# Reading an antibody interface on a putative phage repressor

The surface this antibody Fv covers is a patch of helices and adjoining loops, where lysines, arginines and aspartates lie among a few hydrophobic side chains. It belongs to a putative transcriptional regulator, possibly a phage repressor, from Bacteroidota.

Target sequence: MTDLGLYLSRKSVNRSDVSRKTGISKTRLSELSNNKRTKLRANELYLIALAIDVEPCDVFKEVCKKLKLKEEN

Starting binder: VH: QVQLVQSGAEVKKPGASVKVSCKGSGRSFLFRVIHWVRQAPGQRLEWIGEILPFKSETKYNQKFKGRVTLTVDISASTAYMELSSLRSEDTAVYYCAQQGFYLGGGFDIWGQGTLVTVSS VL: DVVMTQSPLSLPVTPGEPASISCRSSQSLVDSDGNNFLNWYLQKPGQSPQLLIYGASNRASGVPDRFSGSGSGTDFTLKISRVEAEDVGVYYCMQALQSPYTFGQGTKVEIK

Numbering runs sequentially along each chain, and binder residues are marked VH or VL. All structures and outcomes here come from computation, not experiment. Each mutant is built on the baseline, the best design so far, and compared with it.

## CDR-H3 and the helix around target Arg20

VH Tyr102, in CDR-H3, rests against target Lys11 and Val13 and hydrogen-bonds to the backbone of target Ile52. How would binding shift if the binder took on VH Tyr102Lys?

It would likely weaken. No reliable pose emerges, but lysine gives up the ring and may be repelled by target Lys11.

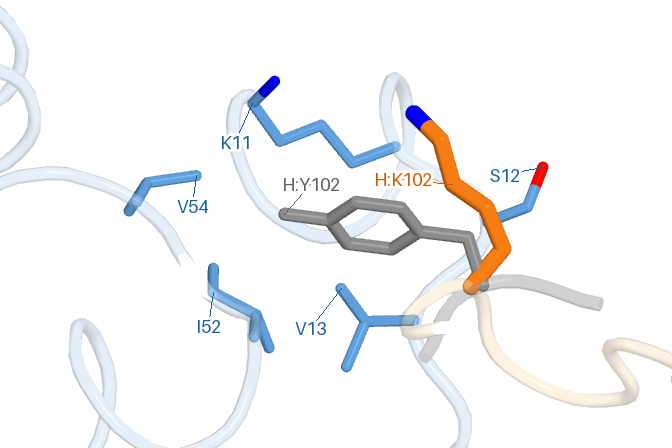
VH Tyr102Lys overlaid on the baseline pose, with the old side chain gray, the new one orange, and target residues, including Lys11, Val13 and Ile52, blue. Dashes in these pictures mark polar contacts in a single prediction; only those that persist from model to model count as bonds in the text.

Is VH Tyr102Phe, which keeps the ring that meets target Lys11 and Val13, expected to increase affinity?

No; a decrease is expected. The mutant's placement is uncertain, but only the hydroxyl is missing, so its bond to target Ile52 probably matters in this version of the loop.

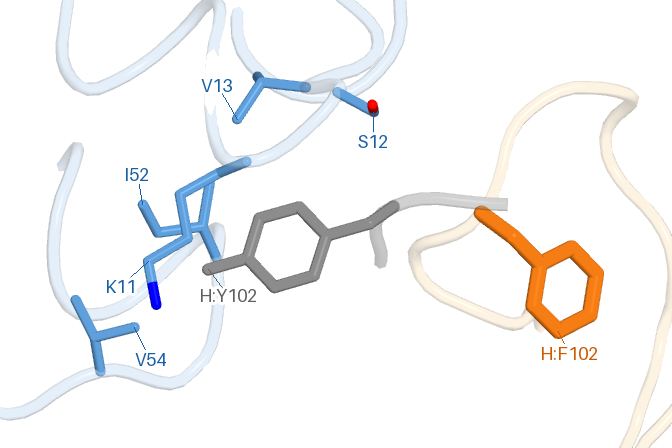
VH Tyr102Phe beside target Lys11, Val13 and Ile52.

VH Val33, in CDR-H1, grazes target Asp17, Arg20 and Lys21, while VH Phe54, in CDR-H2, leans on that lysine. What are VH Val33Arg and Phe54Leu together likely to do to binding?

Likely diminish it. The new contacts cannot be trusted, and either swap could be responsible: arginine adds positive charge near basic residues, and leucine offers less packing surface.

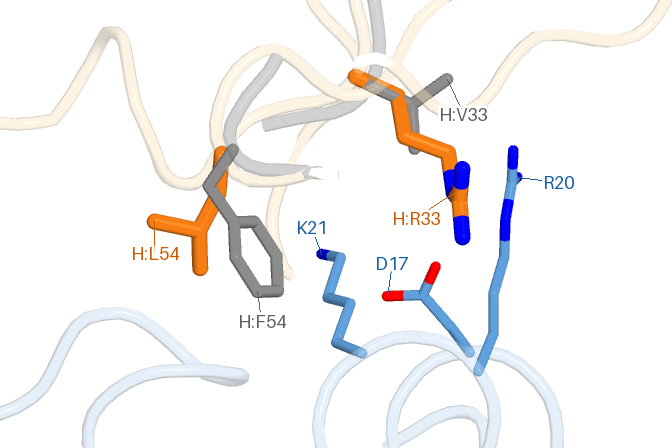
VH Val33Arg and Phe54Leu overlaid on the baseline pose, near target Asp17, Arg20 and Lys21.

Return to VH Tyr102 and its contacts with target Lys11, Val13 and Ile52. How would binding shift with VH Tyr102Glu?

It would likely weaken, and no dependable pose results. Any attraction to target Lys11 apparently fails to repay the lost packing and hydrogen bond.

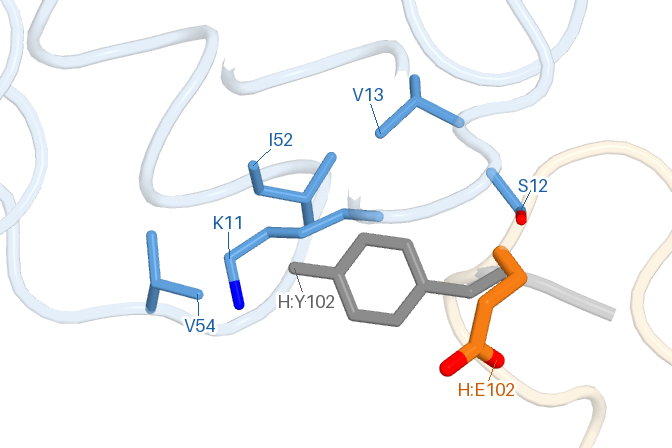
VH Tyr102Glu overlaid on the baseline pose, near target Lys11, Val13 and Ile52.

Is VH Val33Leu, which enlarges the side chain skimming target Asp17, Arg20 and Lys21, expected to increase affinity?

No; a decrease is expected, so the starting design remains the baseline. The geometry is unresolved, but there may be little room for anything longer than valine.

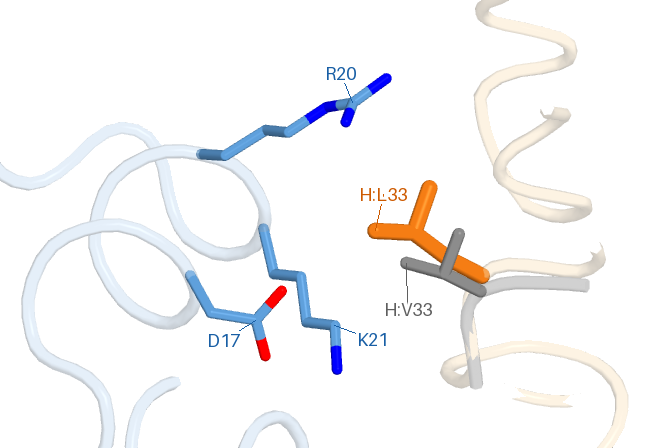
VH Val33Leu with target Asp17, Arg20 and Lys21.

## CDR-H3 and the loop around target Ser12

VH Phe101 lies against target Ile52 and Asp53, next to VH Tyr102 on target Lys11 and Val13. What are VH Phe101Tyr and Tyr102His together likely to do to binding?

Likely enhance it, and both enter the baseline. VH Tyr101 still touches target Ile52 and forms a backbone-to-backbone hydrogen bond with target Asn14, while VH His102 settles against target Ser12. CDR-H3 may now fit this target loop better, though neither swap can take the credit alone.

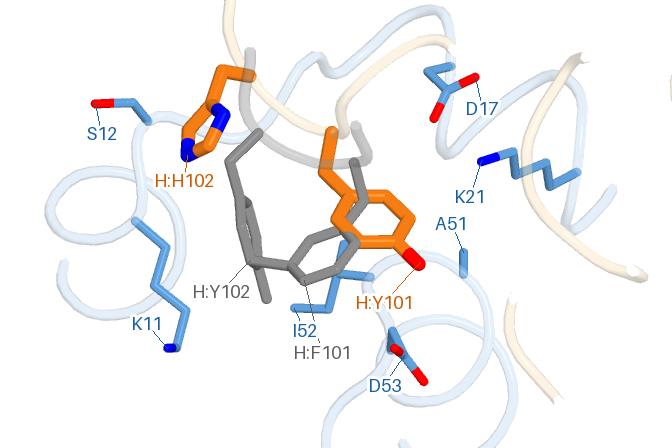
VH Phe101Tyr and Tyr102His among target residues including Lys11, Ser12, Ile52 and Asp53.

In this baseline, VH Leu103 touches target Ser12, and their backbones share a hydrogen bond. Is VH Leu103Phe expected to increase affinity?

Yes, an increase is expected, and the swap is kept. Phenylalanine preserves both interactions and also reaches target Asn14, so its broad ring probably covers more of the loop.

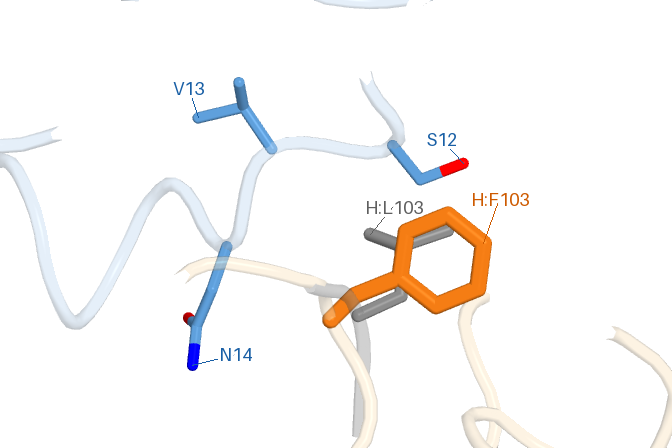
VH Leu103Phe alongside target Ser12, Val13 and Asn14.

## CDR-H2 and its neighboring loops

VH Glu57, in CDR-H2, forms a salt bridge with target Arg20, and VH His102 sits against target Ser12. How would binding shift with VH Glu57Gln plus His102Ser?

It would likely weaken greatly. There is no credible pose to inspect; the cost could come from neutralizing the salt bridge, removing the ring, or both.

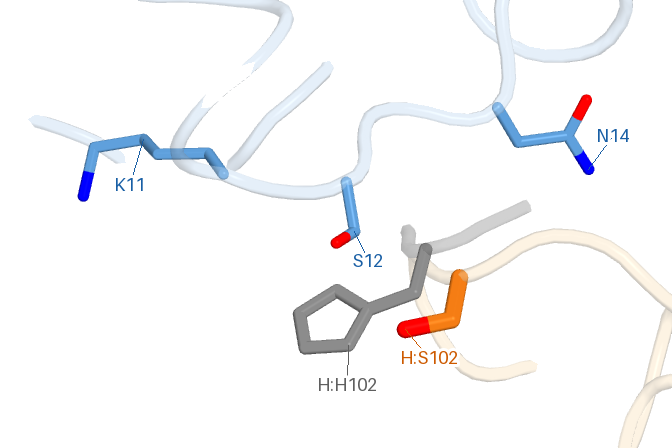
VH His102Ser near target Lys11, Ser12 and Asn14.

VH Arg32, in CDR-H1, only brushes target Lys21, while VH Lys55, in CDR-H2, hydrogen-bonds to the backbone of target Arg20. What are VH Arg32Glu and Lys55Trp together likely to do to binding?

Likely diminish it sharply. With the arrangement uncertain, we cannot separate the charge reversal from the exchange of a flexible hydrogen-bond donor for a bulky ring.

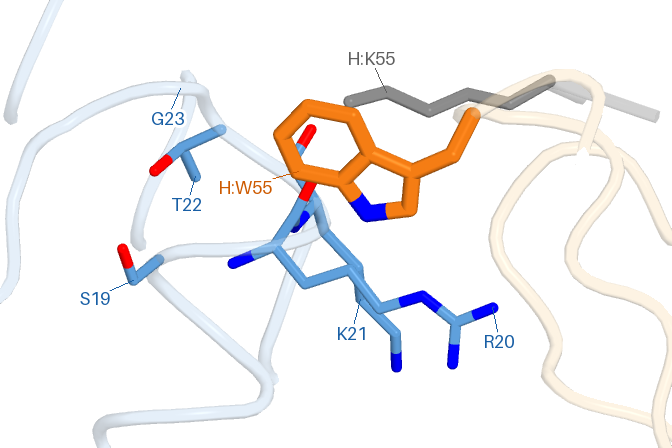
VH Lys55Trp overlaid on the baseline pose, beside target Ser19 through Gly23.

Now take that bond to the target Arg20 backbone by itself. Is VH Lys55Leu expected to increase affinity?

No; a large decrease is expected. No firm pose is available, but leucine's side chain cannot donate a hydrogen bond, which suggests that the lysine's amino group matters.

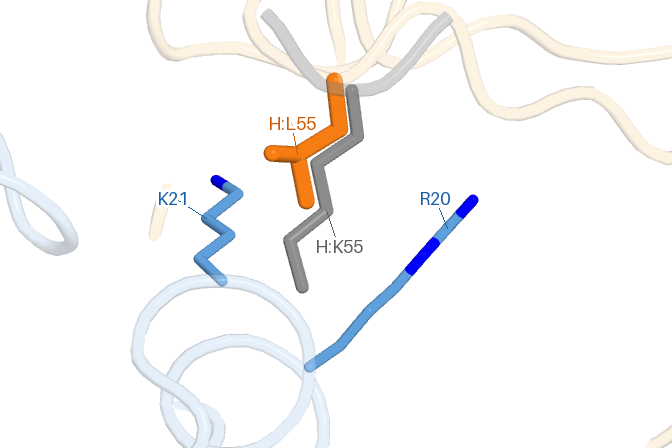
VH Lys55Leu overlaid on the baseline pose, near target Arg20 and Lys21.

## Across the three VH loops

VH Gly100, in CDR-H3, makes only glancing contact with target Asp17. How would binding shift with VH Gly100Thr?

It would probably strengthen, and this mutant becomes the baseline. Threonine has no consistent target contact of its own to explain the gain. Elsewhere, VH Arg32 acquires a salt bridge with target Asp53, and VH Tyr101 adds packing against target Val13. Replacing flexible glycine may steady the loop and position its neighbors.

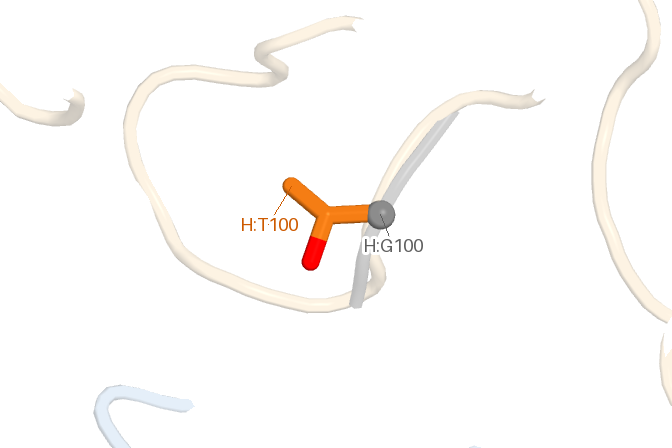
VH Gly100Thr, with no target residue close enough to be drawn.

VH Phe31, in CDR-H1, hydrogen-bonds through its backbone to target Lys21 and now rests on target Leu50. Is VH Phe31Ala expected to increase affinity?

No; a decrease is expected. The backbone bond survives, but the contact with target Leu50 disappears. A new salt bridge from VH Arg27 to target Glu55 seemingly cannot make up for the lost hydrophobic packing.

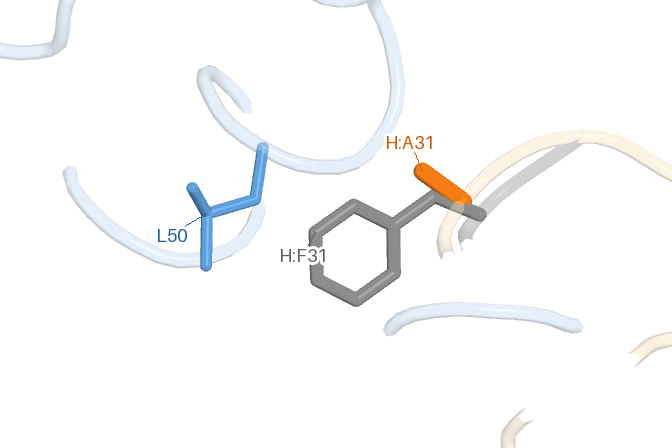
VH Phe31Ala next to target Leu50.

Consider VH Lys55 again, bonded to the backbone of positively charged target Arg20. What's VH Lys55Glu likely to do to binding?

Likely diminish it severely. The new contacts are unclear, but the lysine's partner is presumably a carbonyl oxygen, to which a carboxylate cannot donate a hydrogen bond, whatever the arginine's charge.

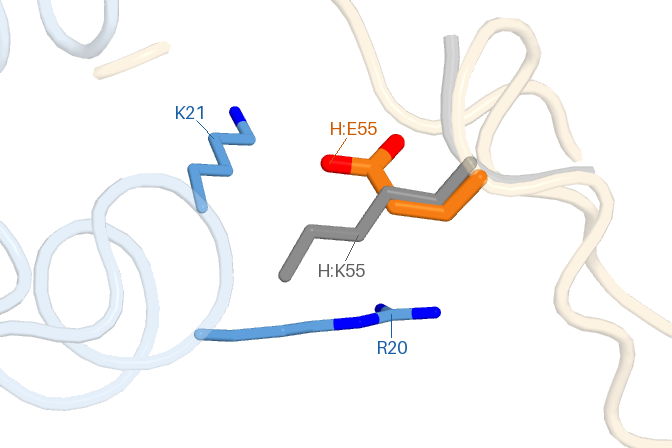
VH Lys55Glu overlaid on the baseline pose, near target Arg20 and Lys21.

VH Arg27, in CDR-H1, hydrogen-bonds to the backbone of target Val54. How would binding shift with VH Arg27Leu?

It would likely weaken. Leucine finds no lasting contact with the target. A long, positive donor probably suits this loop better, given the acidic target residues Asp53 and Glu55.

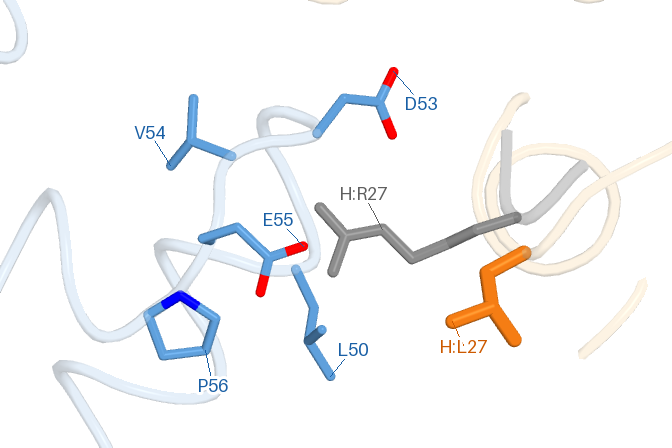
VH Arg27Leu near target residues including Asp53, Val54 and Glu55.

VH Lys55 holds the target Arg20 backbone, while VH Tyr101 touches target Val13 and Ile52 and shares a backbone hydrogen bond with target Asn14. Are VH Lys55Ser and Tyr101Phe together expected to increase affinity?

No; a large decrease is expected, with no convincing pose. Serine may be too short to replace lysine, consistent with the other losses there, but the missing tyrosine hydroxyl could also contribute.

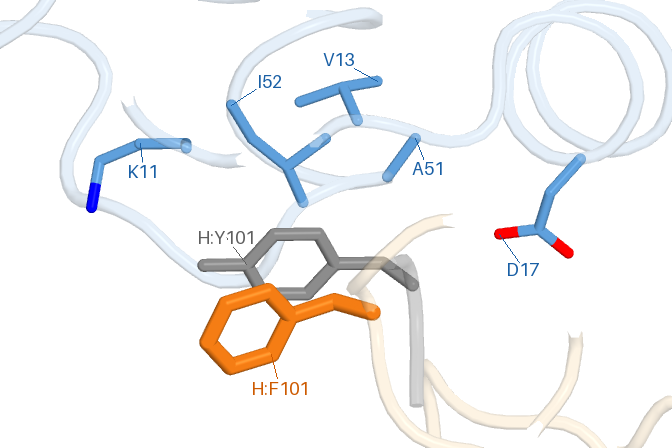
VH Tyr101Phe overlaid on the baseline pose, among target residues including Val13, Asp17 and Ile52.

## The whole interface

The best design of the series carries VH Gly100Thr, Phe101Tyr, Tyr102His and Leu103Phe. It is predicted to bind far better than the start, and its interface is modelled with confidence.

Its sequence: VH: QVQLVQSGAEVKKPGASVKVSCKGSGRSFLFRVIHWVRQAPGQRLEWIGEILPFKSETKYNQKFKGRVTLTVDISASTAYMELSSLRSEDTAVYYCAQQTYHFGGGFDIWGQGTLVTVSS VL: DVVMTQSPLSLPVTPGEPASISCRSSQSLVDSDGNNFLNWYLQKPGQSPQLLIYGASNRASGVPDRFSGSGSGTDFTLKISRVEAEDVGVYYCMQALQSPYTFGQGTKVEIK

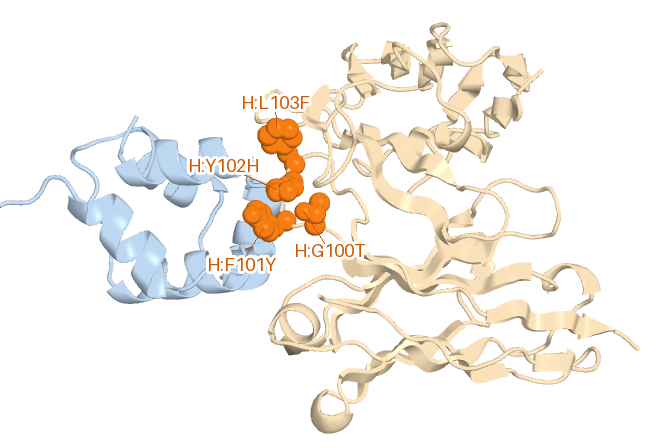
The final complex, with the target pale blue, the binder pale orange, and side chains that differ from the start as orange spheres.

So what does this target want? Along target Ser12 to Asn14, the predictions favor rings backed by backbone hydrogen bonds: VH Tyr101 and His102 as a pair, plus VH Phe103. Threonine is preferred to glycine at VH 100, probably for indirect support.

Around target Arg20, they favor lysine at VH 55 as a donor to the backbone. The best model also retains salt bridges from VH Glu50 and Glu57 to that arginine, and from VL Asp33 to target Arg15, though none is tested alone. In CDR-H1, they favor a hydrophobic ring at VH 31 against target Leu50 and arginine at VH 27 by the acidic loop, where VH Arg32 also pairs with target Asp53.

The predictions argue against lengthening VH Val33, trimming VH Phe31, making VH 27 hydrophobic, or putting lysine, glutamate or phenylalanine at VH 102 in the starting loop. Above all, they favor leaving VH Lys55 in place, since every mutant that replaces it is predicted to bind far more weakly.